Side-chain edits in a minibinder against bacterial single-stranded DNA-binding protein

The target was a bacterial single-stranded DNA-binding protein with the sequence: MTLNKMMIIGNLGADPELRYTPSGKAVTNLRVAVNHNFKGADGEWQKETQWFNVEVWDQAAERAAEQLRKGNKVYAEGRLRTREWEGQDGQKRTSVEIRADRVQSLERREPGEGFGGGGMTDVPMETGAPAARPQAAASRPASGDEPFVDVDDIPF

The starting design was a 69-residue minibinder with the sequence: ESSEEERRKRLKELMKMFKNNRYNSMKVLKELAGYPGVSREFFNSAMRSFFETQKEWMEEIKELAKELQ

Backbone model:
């Protein structure tokens, strides 16, 4: 599929894993859990967790490894890719991967704690921040508990 | 099976994929807008990426629809 851009918000299940390729390029893997609720066949609400392996490259990889940790909430967007591998007993497993075009920490920045350099960690906090939110919230109060529609609803 | 029938099936599939991608992306963007640490610039960039993706989907759907007649 040539149209494979995807956006996610989720929490890190482990500390970032930074590595370098033989050519010296930095690569960081982020294991991101995305939770969603849906109504099961029995009519009761269920929770499902989808795991993504988010691959971040170059300068962004080093910043992510330095500044993110297990439990942090992140936004990631990039190209979606699935890989199959065999588990124990020959069962086929699927890994969902995103080659990230951008990653943004959604954690609140602590006073006095510096992130190294300018990258993603220097996102200006004050731009349009609190005041812009009430209008969006006013159109959708309380119904934000709507179940996440799984991408598996995509046909065929 | 005719190639026209195959193209019609592909078009229907592509339209469904477009709807699902749009719906999921909008839910993510709505949540993103609620985080106080997200700058307007970053949010606008994410919105721009979303609209570019919608445009690419529409162009591919349009091209396939042209081939059907």
């Amino acid at each position: 599929m040539t149209l494979n851009k995807m956006m996610i918000i989720g929490n890190l299940g482990a500390d970032p894993e930074l590595r370098y390729t033989p050519s010296g390029k930095a690569v960081t893997n982020l294991r991101v859990a995305v939770n969603h609720n849906f109504k099961g066949a029995d009519g009761e609400w269920q929770k499902e967790t989808q795991w993504f392996n988010v691959e971040v490259w170059d300068q962004a990889a080093e910043r992510a490894a330095e500044q993110l940790r297990k439990g942090n909430k992140v936004y990631a967007e990039g190209r979606l890719r699935t890989r199959e591998w065999e588990g124990q007993d020959g069962q086929k497993r699927t890994s969902v991967e995103i080659r990230a075009d951008r990653v943004q920490s959604l954690e609140r920045r602590e006073p006095g704690e510096g992130f190294g350099g300018g990258g993603m960690t220097d996102v200006p906090m004050e731009t349009g921040a609190p005041a812009a939110r009430p209008q969006a919230a006013a159109s959708r109060p309380a119904s934000g508990d709507e179940p996440f529609v799984d991408v598996d609803d995509i046909p065929f | 099976e005719s190639s026209e029938e195959e193209r019609r099936k592909r078009l229907k599939e592509l339209m469904k994929m477009f709807k699902n991608n749009r719906y999921n992306s909008m839910k993510v963007l709505k949540e993103l807008a609620g985080y106080p640490g997200v700058s307007r610039e970053f949010f606008n960039s994410a919105m721009r990426s979303f609209f570019e993706t919608q445009k690419e989907w529409m162009e591919e759907i349009k091209e396939l629809a042209k081939e059907l007649q």

All structures and binding outcomes described here were predicted by computation, and none was measured.

The first mutant changed binder Ser39 to Glu, and predicted binding was essentially unchanged. Neither side chain at this loop position held a steady contact with the target. The binder shifted and its Asn24 gained a hydrogen bond to the backbone of target Met7, without evident benefit. The starting design remained the parent, the best design so far and the basis for the next edit.

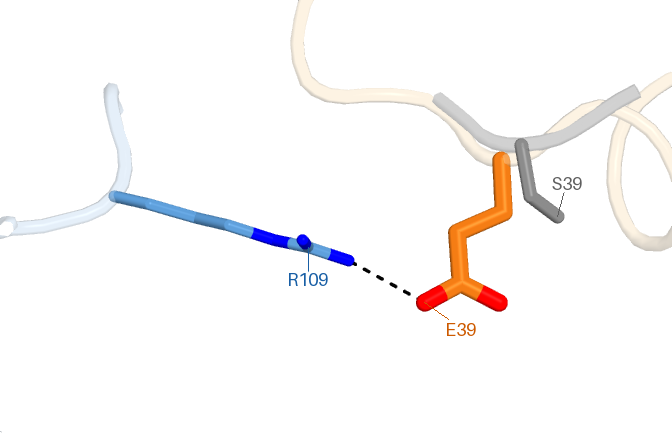
Binder Ser39 to Glu near target Arg109, with the old side chain in gray, the new one in orange and target residues in blue. Throughout, dashed lines are the polar contacts of just the one model drawn; a bond that most other predictions lack is treated as absent in the text.

Changing Val28 to Ile reduced predicted binding. In the binder's first helix, valine lay against target Met7, Ile8, Ile9 and Tyr75, a largely hydrophobic patch of strand residues. Isoleucine reached the same residues from a shifted pose, suggesting that the site had little room for an extra carbon.

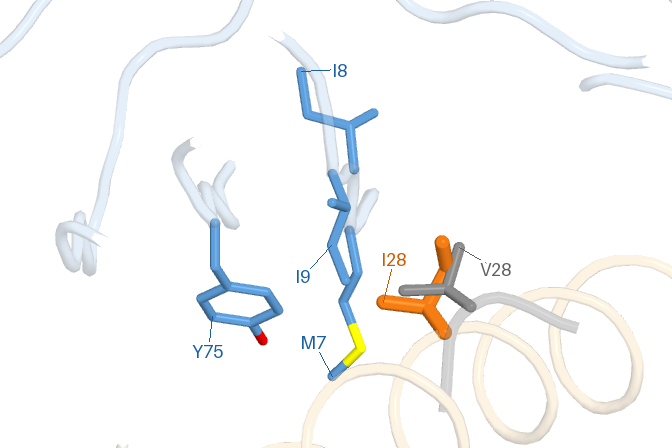
Binder Val28 to Ile with target Met7, Ile8, Ile9 and Tyr75.

Predicted binding also fell with Lys27 to Trp. This first-helix lysine had no stable partner, and tryptophan only grazed target Ala136 and Arg140, probably leaving much of its ring exposed. The binder moved, and its Asn24 again bonded to the backbone of target Met7, which did not compensate.

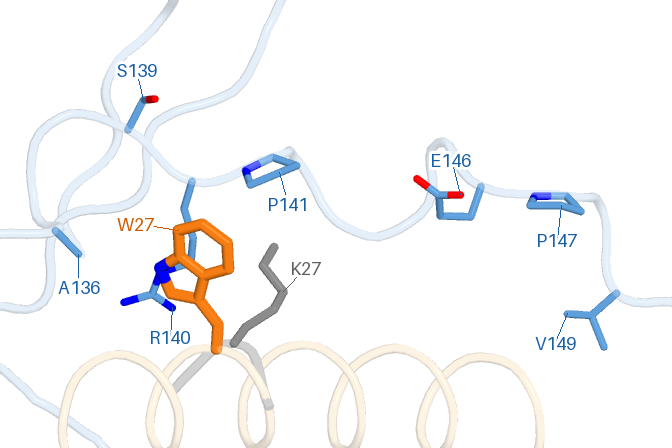
Binder Lys27 to Trp among target residues including Ala136 and Arg140.

The pair Lys30 to Trp and Phe50 to Tyr reduced predicted binding. Position 30, in the first helix, lacked a steady target contact with either residue, while position 50, in the second, kept its faint contact with target Met7. The pose changed, but the contacts did not explain the loss.

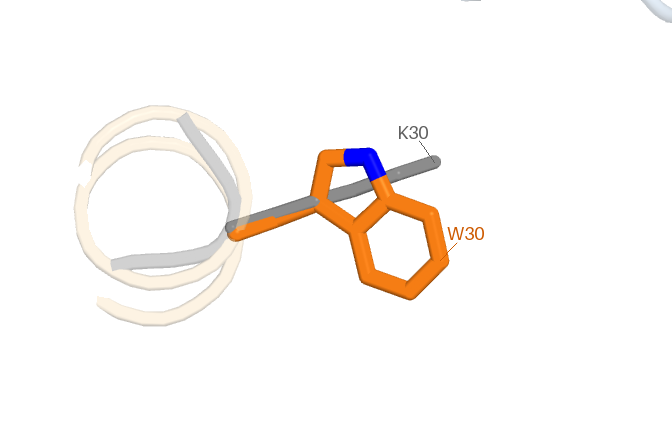
Binder Lys30 to Trp, with no target residue near enough to be drawn.

With Leu32 to Asn, predicted binding was greatly reduced. Leucine had rested on target Tyr75 from the first helix, and the mutant could not be placed reliably on the target. Asparagine is similar in size but polar, so the likely cause was the loss of a hydrophobic partner for the aromatic ring.

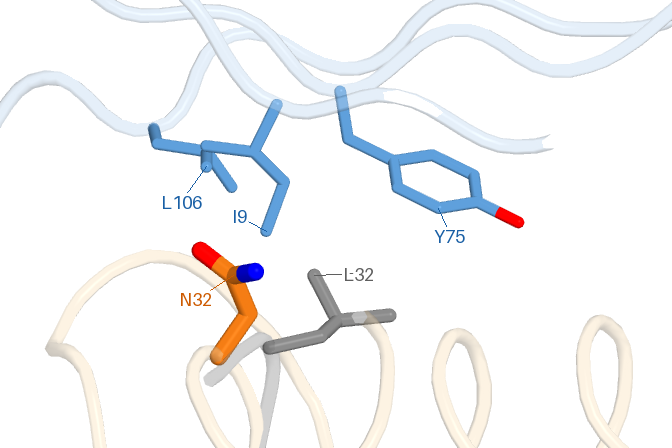
Binder Leu32 to Asn, overlaid on the parent's pose, with target Ile9, Tyr75 and Leu106.

Combining Lys30 to Glu with Pro36 to Leu also reduced predicted binding sharply. Lys30 had no lasting target contact and the loop residue Pro36 only brushed target Arg108, yet no dependable complex emerged. Proline restricts the backbone and may have shaped the loop, although its removal could not be separated from the charge reversal.

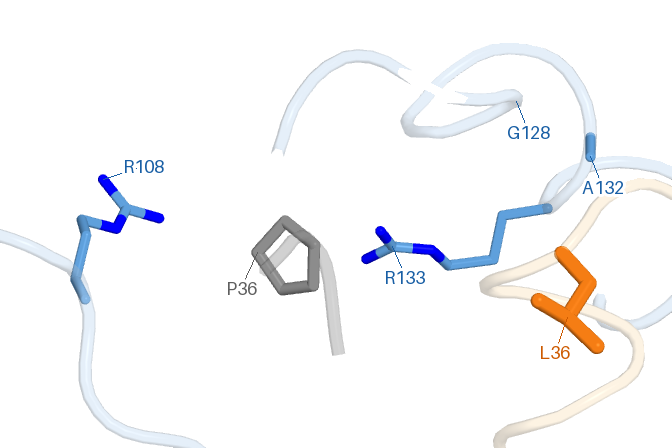
Binder Pro36 to Leu, overlaid on the parent's pose, with target Arg108, Gly128, Ala132 and Arg133.

The pair Trp57 to Tyr and Glu67 to Ala improved predicted binding. Both edits lay in the second helix. Tryptophan had leaned on target Leu3, and in the adjusted pose tyrosine kept that contact while adding a hydrogen bond to the Leu3 backbone. A ring bearing a hydroxyl plausibly suited this mix of nonpolar side chain and polar backbone. Position 67 made no steady contact, but alanine favors helices and may have contributed. This mutant became the parent.

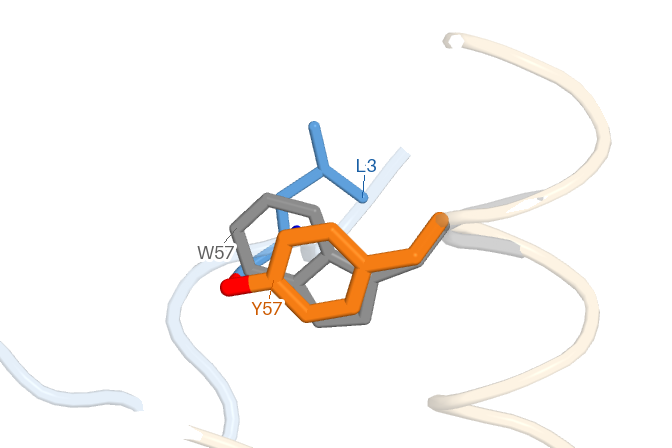
Binder Trp57 to Tyr beside target Leu3.

A large reduction in predicted binding followed Ser25 to Ile together with Tyr35 to His. Ser25, in the first helix, had lightly touched target Met7, and the loop residue Tyr35 had lain against target Lys73 and Leu106. The mutant had no reliable pose. Histidine may have covered those side chains less well, or isoleucine may have crowded target Met7.

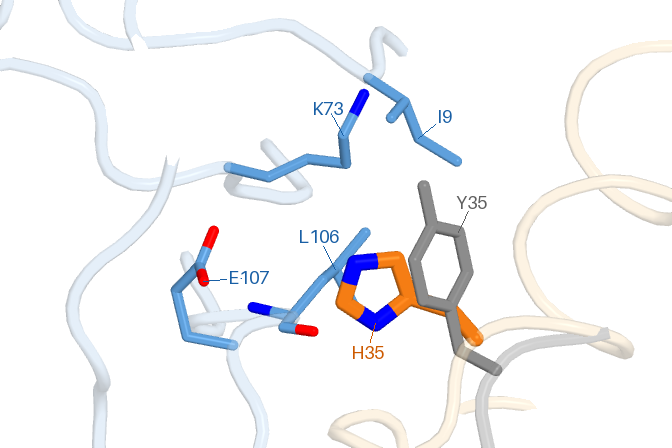
Binder Tyr35 to His, overlaid on the parent's pose, with target Ile9, Lys73, Leu106 and Glu107.

Changing Glu60 to Ala reduced predicted binding. Glutamate in the second helix had pressed against target Leu3, presumably through its methylene groups, whereas alanine scarcely reached it. The pose shifted, and binder Tyr23 also lost contact with target Pro147. Even a charged residue can apparently supply useful packing.

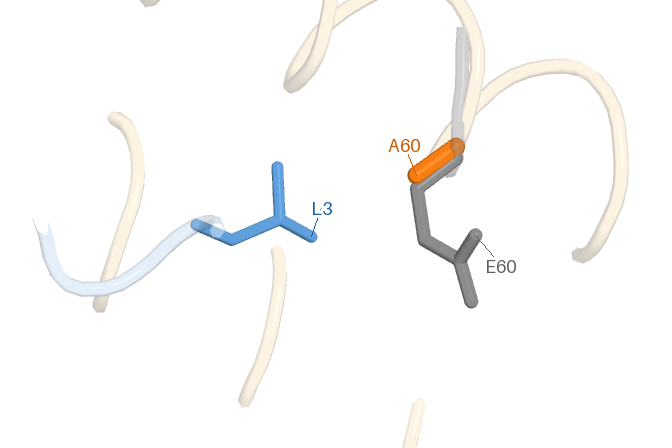
Binder Glu60 to Ala beside target Leu3.

Predicted binding dropped steeply with Phe42 to Gln. From the second helix, phenylalanine had spanned target Tyr75, Arg102 and Gln104, of which glutamine retained only Gln104. Binder Tyr23 again left target Pro147 as the pose moved. A broad nonpolar ring probably matched the flat aromatic, guanidinium and amide groups here better than a flexible polar chain did.

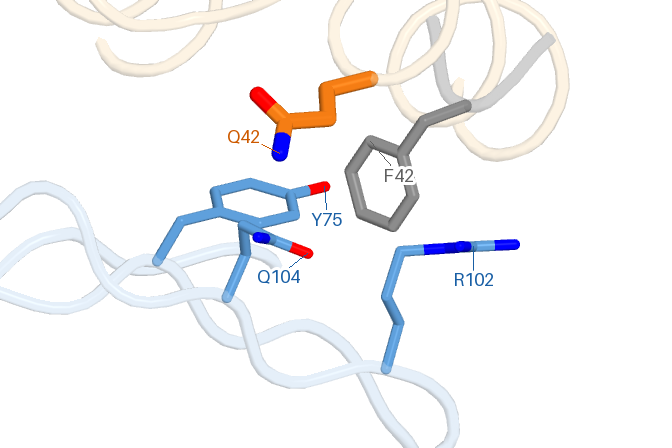
Binder Phe42 to Gln with target Tyr75, Arg102 and Gln104.

The mutant carrying Arg22 to Gly and Met58 to Ala showed greatly reduced predicted binding. Glycine removed the first-helix contacts of Arg22 with target Phe148 and Val149, while position 58, in the second helix, had no steady partner before or after. In the new pose, binder Met17 and Asn24 met target Pro155 and Phe148, respectively, but binder Asn21 lost its hydrogen bond to the backbone of target Lys5, and binder Glu56 left target Met1. Glycine may also have loosened the helix, though neither edit was tested alone.

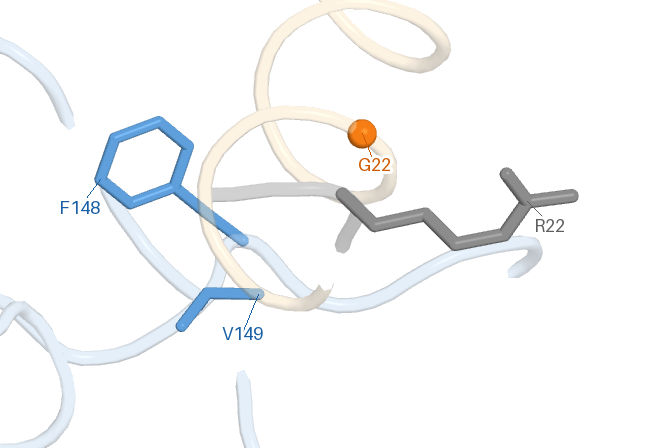
Binder Arg22 to Gly with target Phe148 and Val149.

Predicted binding improved with Asn21 to Phe and Gly37 to Thr. In the first helix, position 21 exchanged its hydrogen bond to the backbone of target Lys5 for packing against that residue, whose long aliphatic stem can accommodate a ring. In the loop, where glycine had no steady contact, threonine formed a hydrogen bond to the backbone of target Leu106. The pose shifted, and either edit or both could have produced the gain. Both were carried into the new parent.

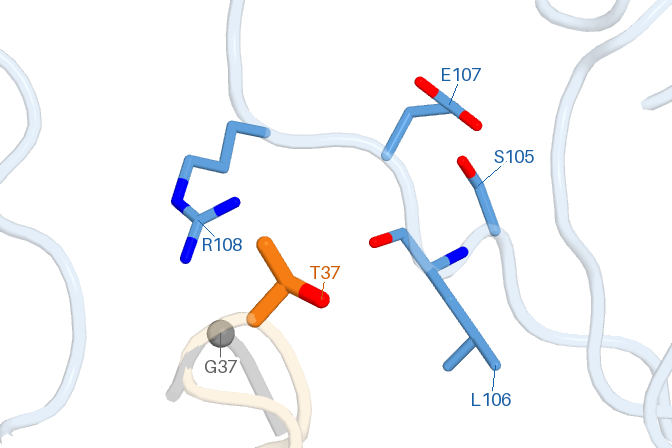
Binder Gly37 to Thr with target Ser105, Leu106, Glu107 and Arg108.

Changing Val28 to Phe reduced predicted binding severely. The parent's valine still sat against target Met7, Ile8, Ile9 and Tyr75, but with phenylalanine the binder's placement became uncertain. Together with the milder loss for isoleucine, this suggested a tight site that penalized added bulk.

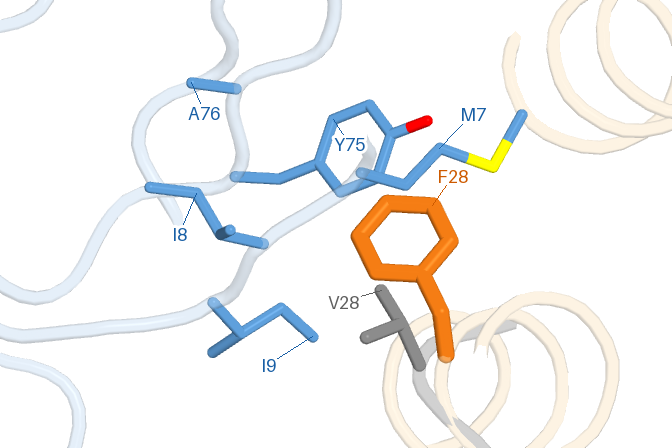
Binder Val28 to Phe, overlaid on the parent's pose, with target Met7, Ile8, Ile9, Tyr75 and Ala76.

Together, Arg10 to Trp and Tyr35 to Met greatly reduced predicted binding. Position 10, in the first helix, engaged no target residue steadily in either form. Methionine kept tyrosine's contacts with target Lys73 and Leu106, and its backbone hydrogen-bonded to target Arg133. As the binder moved, its Glu31 formed a salt bridge with target Lys73 and its Leu32 reached target Leu106. However, its Phe42 left target Arg102 and its Ser49 lost a hydrogen bond to target Lys5, so gains near the loop may have come at the expense of the second helix.

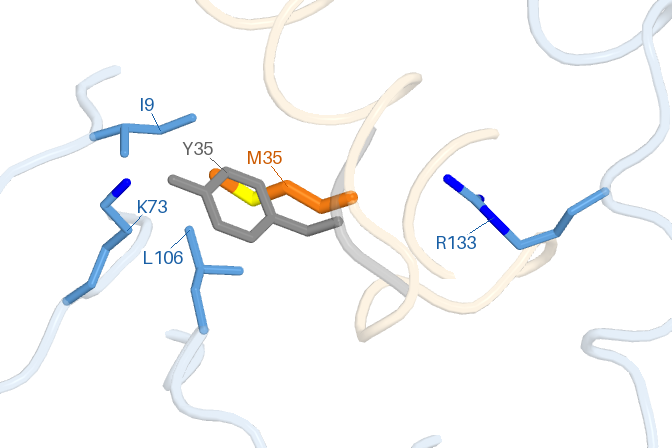
Binder Tyr35 to Met with target Ile9, Lys73, Leu106 and Arg133.

For Leu29 to Ile with Val38 to Thr, predicted binding was again much reduced. Position 29, in the first helix, stayed against target Met7. In the loop, valine had skimmed target Gln104 and Leu106, and threonine skimmed only the latter. The altered pose also brought binder Leu32 and Thr37 against target Leu106, so the contacts did not account for so large a loss.

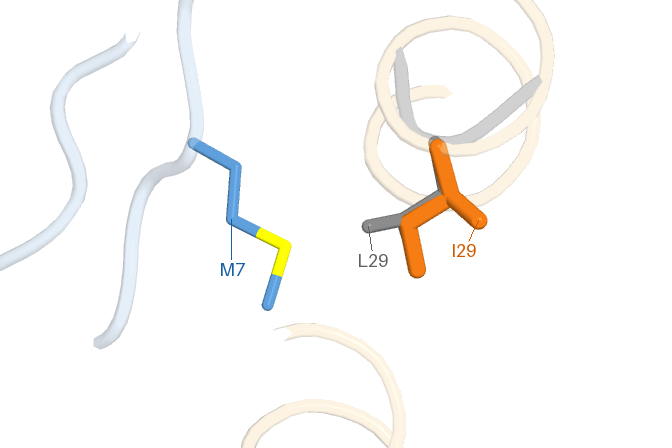
Binder Leu29 to Ile beside target Met7.

Pairing Glu31 to Ile with Pro36 to Lys strongly reduced predicted binding. Despite a change in pose, position 31 in the first helix remained on target Ile9, while position 36 lost only a marginal contact with target Arg133. Both mutants lacking Pro36 had thus fared badly, consistent with a structural role for the proline, although each carried another edit.

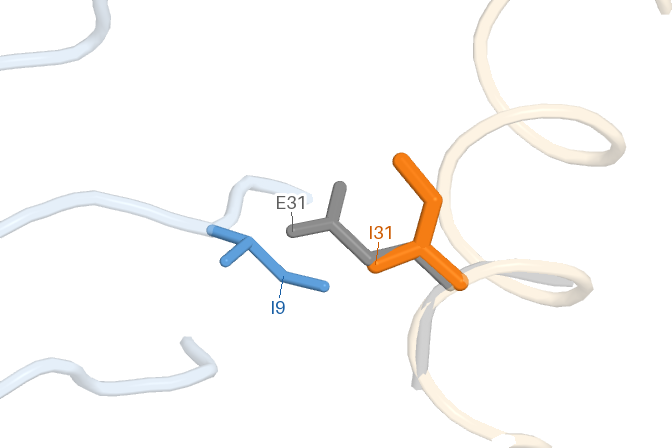
Binder Glu31 to Ile beside target Ile9.

Changing Glu56 to Asn improved predicted binding. Glutamate in the second helix had made only glancing contact with target Thr2 and Leu3. Asparagine settled against target Met1 and hydrogen-bonded to the backbone of target Thr2, and the accompanying shift brought binder Thr53 onto target Leu3. A short neutral amide, able both to donate and to accept hydrogen bonds, probably fitted the target's N-terminal segment more closely. This mutant became the parent.

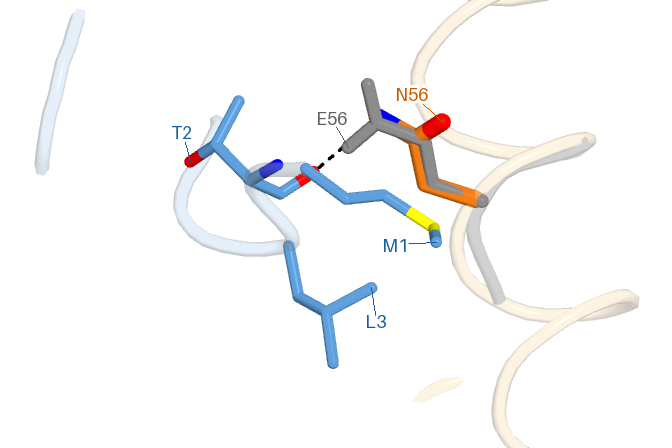
Binder Glu56 to Asn with target Met1, Thr2 and Leu3.

Predicted binding was greatly reduced by Phe42 to His with Glu60 to Val. Histidine contacted and hydrogen-bonded to target Gln104 but gave up target Tyr75 and Arg102. Valine made firmer contact with target Leu3, which the parent's glutamate now only grazed. In the shifted pose, binder Leu32 gained target Ile9 and Leu106, while binder Ser49 lost its bond to target Lys5. The resemblance to the Gln42 mutant pointed to position 42 as the likelier cause.

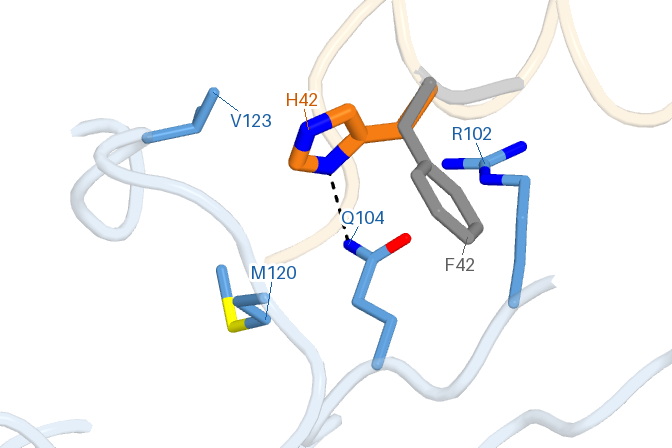
Binder Phe42 to His with target Arg102, Gln104, Met120 and Val123.

Ser39 to Ala combined with Glu60 to Tyr caused a large reduction in predicted binding. In the parent, Ser39 had no steady partner and Glu60 lay at the edge of target Leu3. The mutant yielded no trustworthy pose. Because position 39 had tolerated glutamate, crowding by Tyr60 was a plausible but unproven explanation.

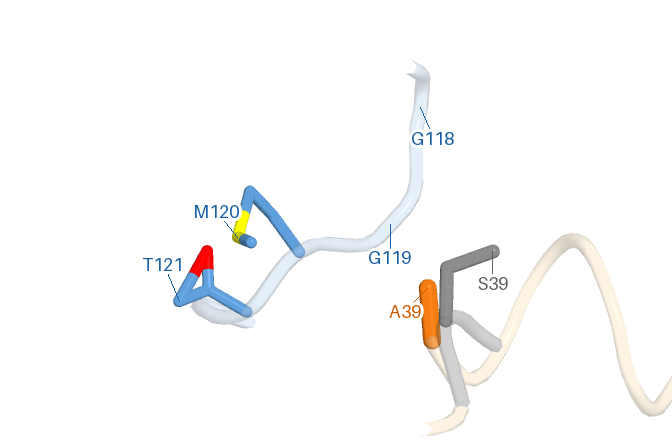
Binder Ser39 to Ala, overlaid on the parent's pose, with target Gly118, Gly119, Met120 and Thr121.

The best design overall combined Asn21 to Phe, Gly37 to Thr, Glu56 to Asn, Trp57 to Tyr and Glu67 to Ala. Its predicted binding was greatly improved over the start, and its interface was modelled with confidence. Its sequence was: ESSEEERRKRLKELMKMFKNFRYNSMKVLKELAGYPTVSREFFNSAMRSFFETQKNYMEEIKELAKALQ

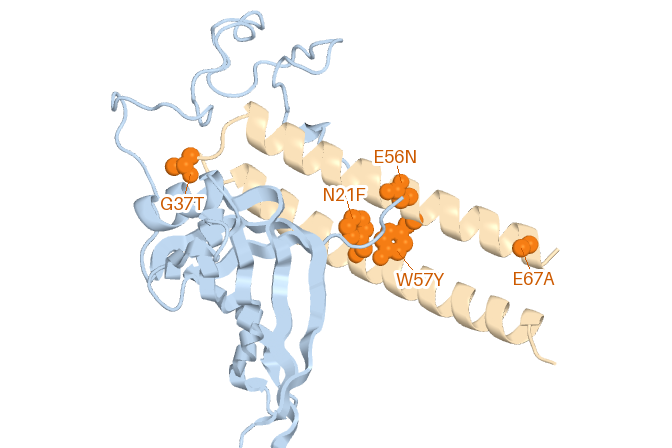
The final complex, with the target in pale blue, the binder in pale orange and the side chains that differ from the start as orange spheres.

Overall, the predictions favored closely fitted hydrophobic side chains over the target's strands. The clearest cases in the binder were a small valine at position 28 against target Met7, Ile8, Ile9 and Tyr75, leucine at 32 against target Tyr75, and phenylalanine at 42 across target Tyr75, Arg102 and Gln104. Along the target's N-terminal segment, they favored packing combined with hydrogen bonds to the backbone, as supplied by binder Asn56 and Tyr57. The support for Tyr57 came only from paired edits, as did that for an aromatic binder residue at 21, threonine at 37, and retaining Arg22, Leu29, Tyr35 and Pro36.

The predictions disfavored extra bulk at binder position 28, polar replacements at 32 and 42, tryptophan at 27 and truncation to alanine at 60. They also gave no support to trading the broad reach of binder Phe42 for new contacts elsewhere on the target.